Target, an HTH luxR-type domain-containing protein from Streptomyces: MSRTRGVAHAPMPNTRLTPAEIRALSALAEGLDTVSALTKLDIALDTFNRTLRNIGNKQHRYTRASKVHAAYLSGELLLRAALASPEISDDDRKLWVALAAQPDLQATADAVHLSRATTTKRIDDLVARFGAHNAPHLVTLGHAYGLFETTATTGPAKGMSR

Starting design, a 92-residue minibinder: MIEVRVDGENWVRILFRGGRIYGEAKLDGRVYRKSYRTVPEYRKKVEPYLRKTARKVKNLRELKELYRAFKVAGREGEKSARKQAKAERASS

Backbone model:
């Protein structure tokens, strides 16, 4: 079997996401808001909240965006398509990486040296600037653009324009 | 209008009117009122969801969940309305 994506990064058995948890993250990764996700998944709000809490306990991630990011890194979410990267400033890149990689808003704010309030506003601006629906969707776009890739085998411009 | 009562003391009412969504509830002796701005596109997905949720309410716990779902839907709809207004000004 040549399903090598994520094999080397498979989560520990006691941290493996269930199929229901993966479906919930897939809905968030598409940029669905809460009501749209509940409708698509056909589940109650309390069930959805419990599912996200269980994911967070396994990943030690406490924002929807960081949960989605961790699941892409583990291979439990699969990227649908790569996209040509637009121009992304250094400041935008730093914030984008932080909101995806840090476990919560405070850690994100610390990483970019801003208050929580300013960080939230900057994230909203980033979401709008790159045409995302929300922060989890912005993380998906970041993966599609290759923003989080550390591959050096073919260079950092692995098919990405400009 | 969506109205659900689990008994004479506990109820939730939800109304869509004039570009807003209104919620009122009496839960455990307290009355709650909240409203949020919304947009037609968001209302079209929210209203069926809340009606479906309301039909499933059998007890106080589920009634409280209905009111929480209303608040979640209201906050997200208001956020969507604000983003739409900002985008329209920026592109004008």
């Amino acid at each position: 079997m040549s399903r090598t994506r994520g094999v080397a990064h498979a989560p520990m058995p006691n941290t493996r996401l269930t199929p229901a948890e993966i479906r919930a993250l897939s809905a968030l990764a598409e940029g669905l808001d809460t009501v749209s996700a509940l409708t698509k998944l056909d589940i109650a709000l309390d069930t959805f909240n419990r599912t996200l809490r269980n994911i967070g306990n396994k990943q030690h991630r406490y924002t929807r965006a960081s949960k989605v990011h961790a699941a892409y890194l583990s291979g439990e979410l699969l990227l649908r398509a790569a996209l040509a990267s637009p121009e992304i400033s250094d400041d935008d890149r730093k914030l984008w990486v932080a909101l995806a990689a840090q476990p919560d808003l405070q850690a994100t704010a610390d990483a970019v040296h801003l208050s929580r309030a300013t960080t939230t506003k900057r994230i909203d601006d980033l979401v709008a600037r790159f045409g995302a629906h929300n922060a989890p969707h912005l993380v998906t776009l970041g993966h599609a653009y290759g923003l989080f890739e550390t591959t050096a085998t073919t260079g950092p411009a692995k098919g990405m324009s400009r | 209008m969506i109205e659900v009562r689990v008994d004479g003391e506990n109820w939730v009412r939800i109304l869509f009117r004039g570009g807003r969504i209104y919620g009122e509830a009496k839960l455990d002796g307290r009355v709650y009122r909240k409203s949020y701005r919304t947009v037609p596109e968001y209302r079209k997905k929210v209203e069926p969801y809340l009606r479906k949720t309301a039909r499933k309410v059998k007890n106080l716990r589920e009634l409280k969940e209905l009111y929480r779902a209303f608040k979640v839907a209201g906050r997200e709809g208001e956020k969507s309305a604000r983003k739409q207004a900002k985008a329209e000004r920026a592109s004008s």

The site centered on the target's hydrophobic V35, L38 and L45, bordered by polar T34 and S36 and acidic D33, D42 and D46. The binder met it with two helices, the first presenting K45, V46, Y49 and K52, and the second E65, R68, V72 and E76. All structures and changes in binding described here were computed, not measured.

Each trial mutated the parent sequence, meaning the best design up to that point, and was judged against it.

## Trial 1: A69V and A73W

According to the model, A69V with A73W likely diminished binding greatly. The binder's A69 had only grazed target L45, and A73 target V35. With both enlarged, the binder could not be placed reliably. Crowding by tryptophan was a plausible cause, though neither mutation was tested alone.

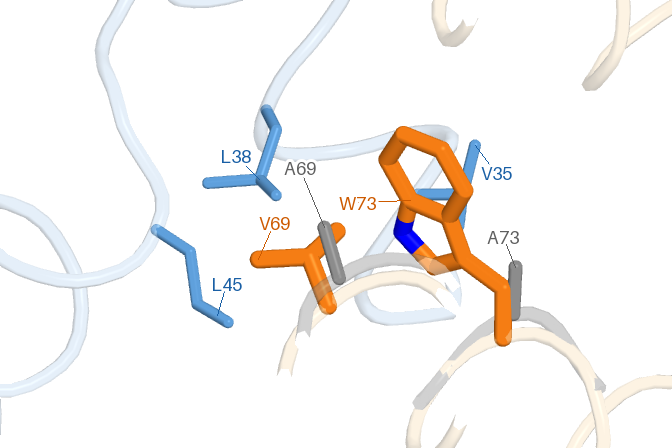
A73W and A69V laid onto the parent's pose near target V35, L38 and L45, with old side chains gray, new ones orange and target residues blue. Dashes in these pictures mark polar contacts in a single prediction; some don't hold up in repeat predictions, and the text doesn't count them.

## Trial 2: K45H and K52R

Compared with the parent sequence, the binder carrying K45H and K52R showed a large predicted loss of affinity. Its K45 had formed a salt bridge with target D33 and a hydrogen bond to target S36, while K52 had paired with target D42. The variant had no dependable pose. Arginine keeps a positive charge whereas histidine is mostly neutral, so K45H seemed the likelier cause.

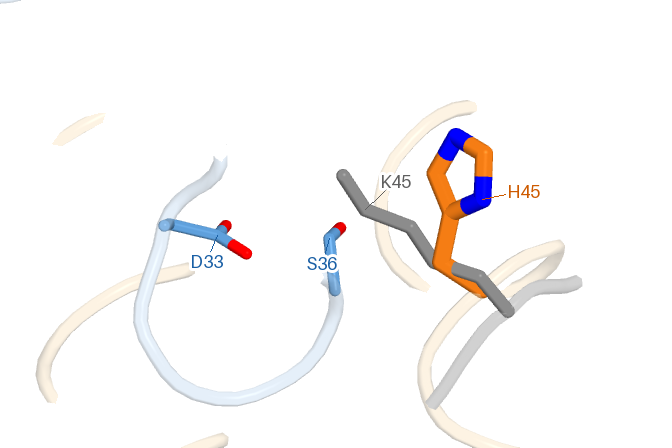
The binder's K45H beside target D33 and S36.

## Trial 3: R68N

After R68N, the binder was predicted to bind about as before. Arginine's salt bridge to target D46 gave way to a faint contact between asparagine and target L45. That bridge apparently added little, as is common for charge pairs exposed to water. The mutation was not carried forward.

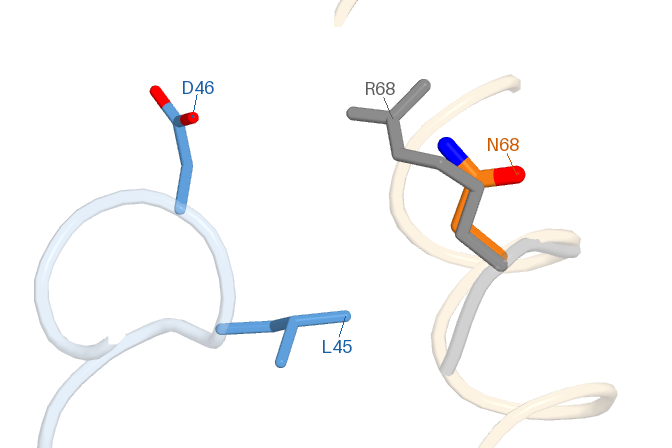
The binder's R68N beside target L45 and D46.

## Trial 4: Y42H and V46A

In the modelled complex, Y42H with V46A was a strongly affinity-enhancing change. Binder residue 42 brushed target D33 and V35 both before and after, while A46 only skimmed the V35 side chain that valine had rested against. Elsewhere, binder V72 gained packing against target L45, and binder K86 formed a salt bridge with target D125.

A smaller residue at 46 may have let the second helix settle closer, although the two mutations were not separated. Both entered the parent sequence.

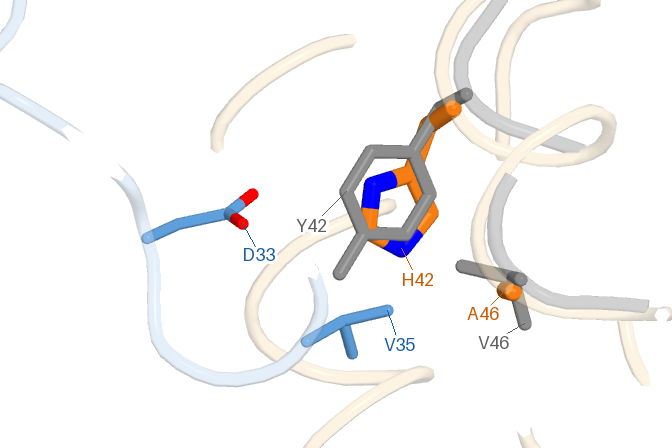
The binder's Y42H and V46A beside target D33 and V35.

## Trial 5: K45N and R68K

For the variant with K45N and R68K, the computed strength of binding shrank sharply. Binder N45 kept the hydrogen bond to target S36 but lost the salt bridge to D33. Binder K68 still paired with target D46 and also leaned on L45, and binder Y49 gained a hydrogen bond to the backbone of target I43. Since position 68 had already tolerated asparagine, the missing charge at binder position 45 was the more probable explanation.

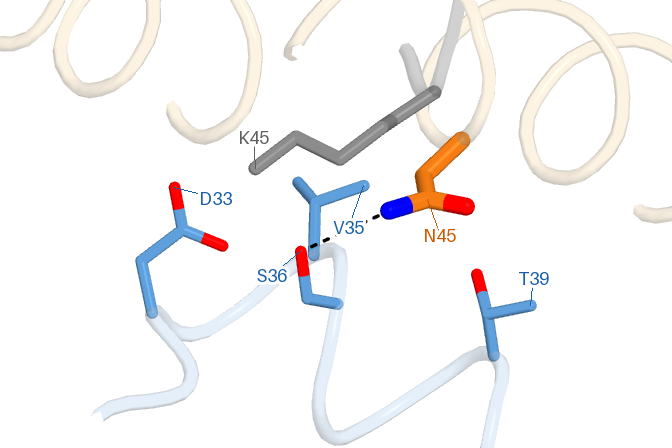
The binder's K45N among target D33, V35, S36 and T39.

## Trial 6: E76G

The model indicated that E76G likely weakened binding severely. Despite lying near the like charge of target D33, the glutamate had packed against D33 and T34, and had hydrogen-bonded to the T34 side chain and the backbone of T34 and V35. Glycine has no side chain to do this and also tends to loosen helices. No convincing complex emerged, suggesting that E76 served as an anchor.

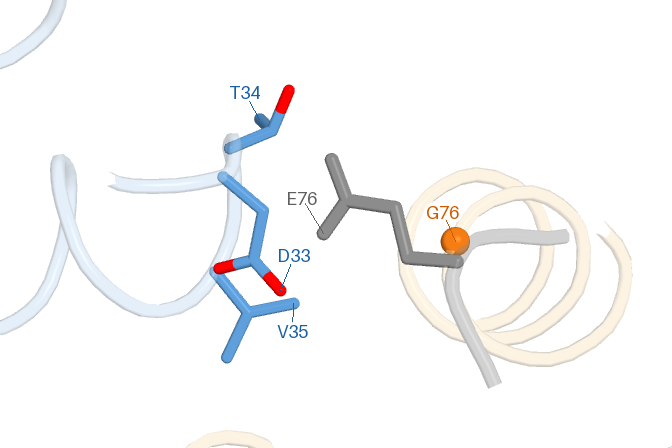
The binder's E76G beside target D33, T34 and V35.

## Trial 7: E76Y and G77A

Relative to the parent sequence, the binder with E76Y and G77A showed a steep drop in predicted affinity. Its G77 had made no lasting contact with the target, and the variant's placement was uncertain. Tyrosine probably could not reproduce the carboxylate's hydrogen bonds to target T34 and V35.

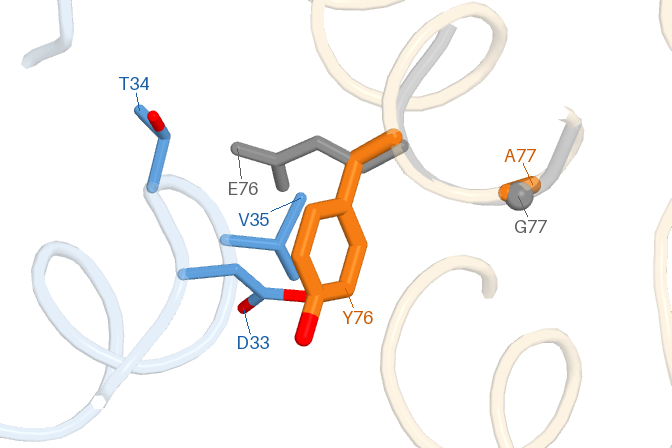
E76Y and G77A laid onto the parent's pose near target D33, T34 and V35.

## Trial 8: Y49H and E65R

After Y49H and E65R, the binder was expected to bind far more loosely. Its Y49 had lain against target V35 and L38, and its E65 had packed against target L45 and D46 while hydrogen-bonding to their backbone. Arginine might seem a better neighbor for acidic D46, yet no reliable pose was found. Losing the backbone bonds, putting a polar histidine against hydrophobic residues, or both could have been responsible.

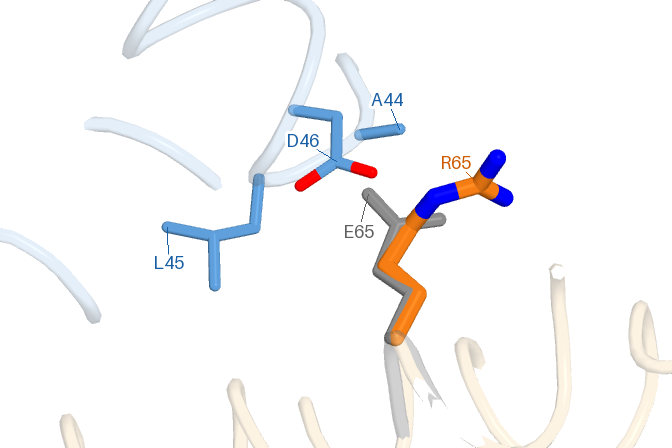
E65R laid onto the parent's pose near target A44, L45 and D46.

## Trial 9: E65D and E76D

For the computed complex, E65D with E76D was a strongly affinity-reducing change. Both binder glutamates had reached the target's backbone, and with aspartates the binding arrangement became unclear. Aspartate has the same charge but is one carbon shorter, so reach seemed to matter for at least one of these positions.

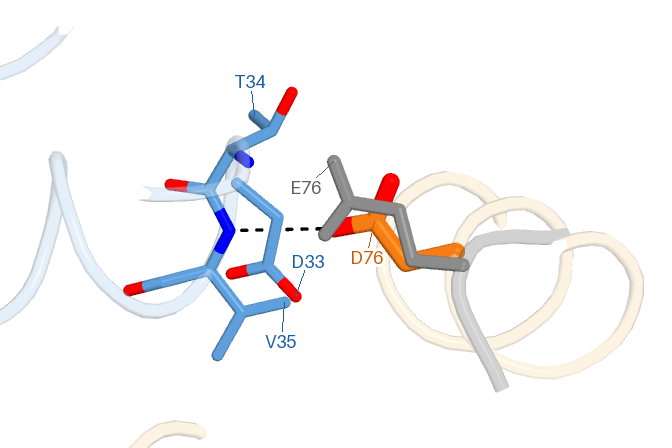
The binder's E76D beside target D33, T34 and V35.

## Trial 10: Y49L and E76A

For the variant with Y49L and E76A, predicted binding strength fell a long way. No trustworthy pose showed how leucine met target V35 and L38 in tyrosine's place. Alanine could not supply glutamate's hydrogen bonds to target T34 and V35, which, given the glycine result, might alone have explained the loss.

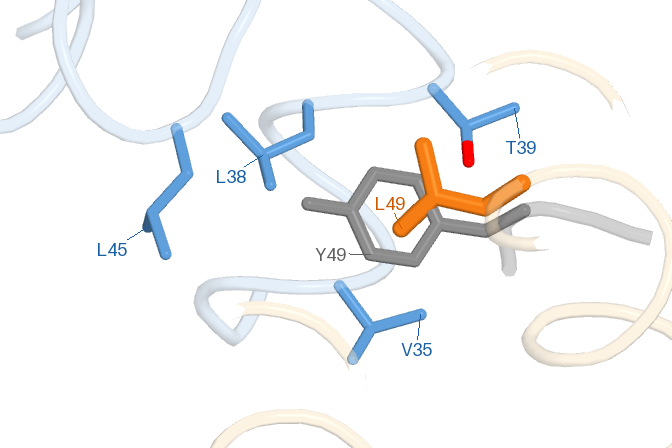
The binder's Y49L among target V35, L38, T39 and L45.

## Trial 11: R68Y and A69F

By the model's account, R68Y with A69F likely reduced binding heavily. The binder's salt bridge to target D46 and its light contact with L45 were replaced by no well-defined interface. Because that bridge had looked dispensable, the bulk of adjacent aromatic rings was the more plausible problem.

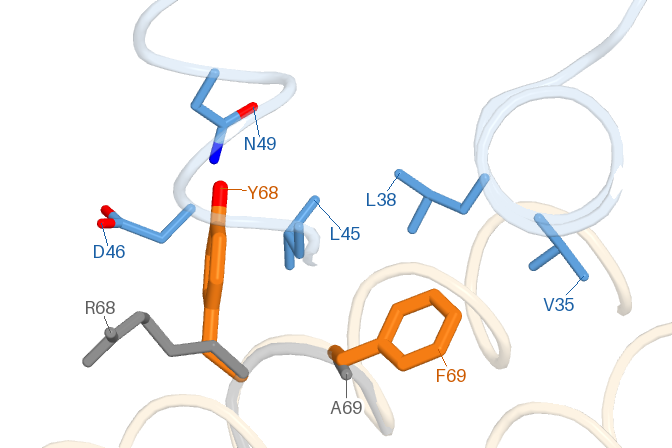
The binder's A69F and R68Y among target V35, L38, L45, D46 and N49.

## Trial 12: E76F and K83E

Against the parent sequence, the binder carrying E76F and K83E showed a major loss of computed affinity. Phenylalanine could not make glutamate's hydrogen bonds to target T34 and V35, and K83E reversed the charge of a binder residue that had bonded to the backbone of target H133. The pose was unresolved, and either mutation could have contributed.

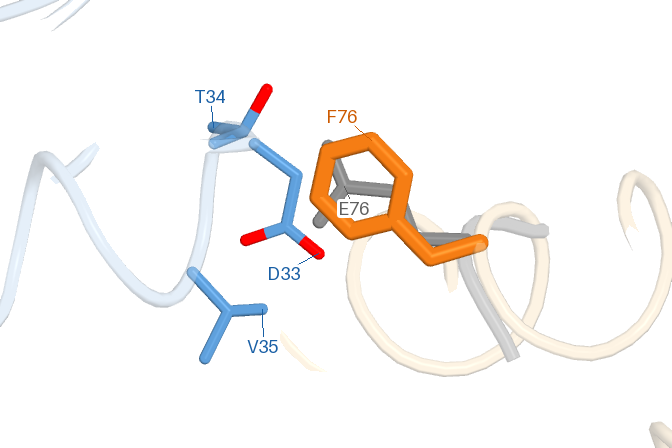
E76F laid onto the parent's pose near target D33, T34 and V35.

## Trial 13: E76Y and K79H

After E76Y and K79H, the binder was predicted to hold the target much more weakly. Its K79 had no consistent partner on the target, and the variant could not be positioned with confidence. As in trial 7, the simplest reading was that tyrosine had removed the anchor to target T34 and V35.

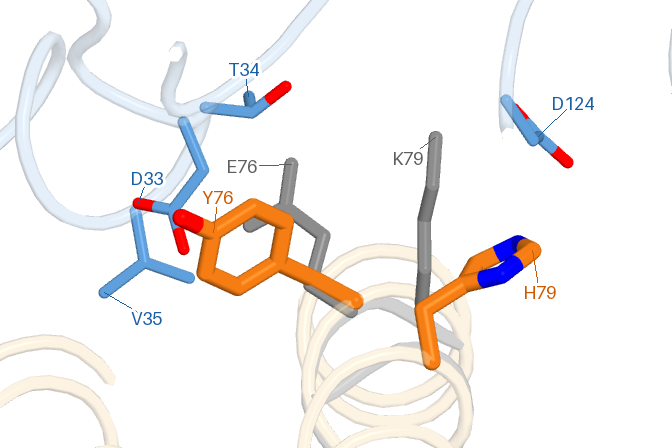
E76Y and K79H laid onto the parent's pose near target D33, T34, V35 and D124.

## Trial 14: Y49L

In the predicted complex, Y49L alone was an affinity-enhancing change. Leucine packed against target V35 and L38 as tyrosine had, while binder E65 lost its packing against target L45. These contacts did not explain the gain, though a compact aliphatic side chain may have fitted the patch better. The result also pointed to E76A as the trouble in trial 10. Y49L joined the parent sequence.

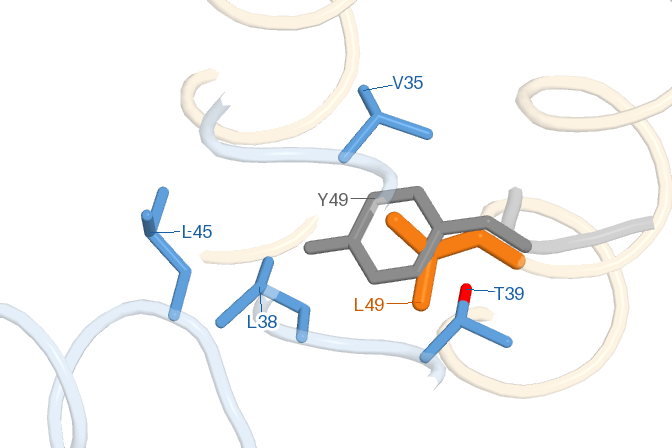
The binder's Y49L beside target V35, L38, T39 and L45.

## Trial 15: E65L and R68K

For the variant with E65L and R68K, the modelled strength of binding declined. Binder L65 lay against target L45 and D46 without glutamate's backbone hydrogen bonds. Binder K68 rested on target L45, and binder R61 took over the salt bridge to D46. The lost hydrogen bonds may have outweighed any relief from charge repulsion, and the pair was not kept.

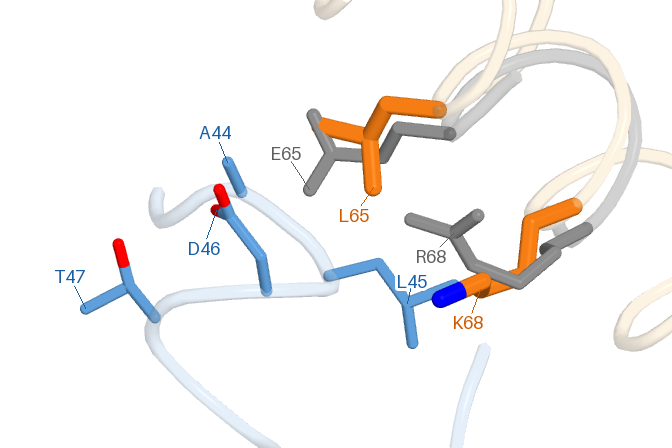
The binder's E65L and R68K beside target A44, L45, D46 and T47.

## Trial 16: H42Y and A69L

According to the model, H42Y with A69L likely enhanced binding. The restored binder Y42 packed against target V35, which histidine had only grazed. Binder L69 lightly touched target L38 as well as L45, and binder E65 regained its packing against L45. Fuller coverage of the hydrophobic patch was a reasonable explanation, though neither mutation could be credited alone. Both were kept.

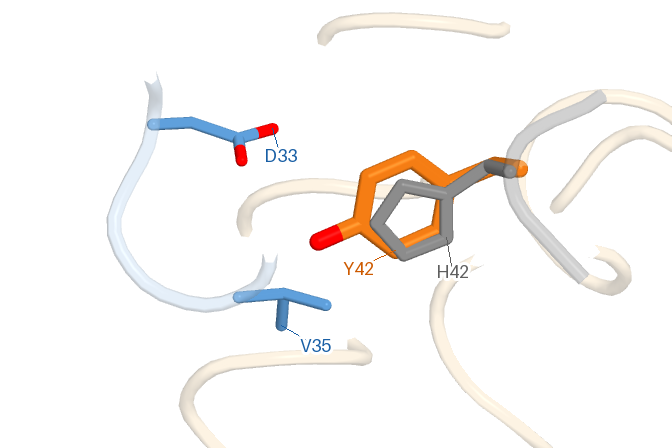
The binder's H42Y beside target D33 and V35.

## The resulting design

The best design overall came from trial 16. It differed from the start by V46A, Y49L and A69L, had a confidently modelled interface and was predicted to bind far better.

Final sequence: MIEVRVDGENWVRILFRGGRIYGEAKLDGRVYRKSYRTVPEYRKKAEPLLRKTARKVKNLRELKELYRLFKVAGREGEKSARKQAKAERASS

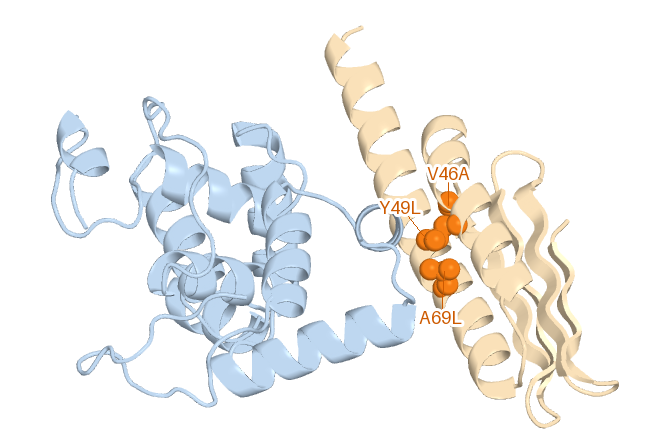
The whole final complex, with the target pale blue, the binder pale orange and the side chains that differ from the start as orange spheres.

## What this target wants from a binder

The predictions favored glutamates at binder positions 76 and 65, long enough to hydrogen-bond to the target's backbone even beside acidic residues. The evidence was firmest for E76, since E65 was never changed alone. They also favored keeping binder K45 opposite target D33. Binder K52 and K83 contacted target D42 and H133, but their individual worth was untested, while R68 could give way to asparagine.

Around target V35, L38 and L45, the preferred binder combined leucine at 49 with a small alanine at 46, tyrosine at 42, leucine at 69 and the unchanged V72. The predictions argued against shortening or replacing the anchoring glutamates and, less directly, against removing the charge at binder position 45 or crowding positions 68, 69 and 73 with aromatic rings.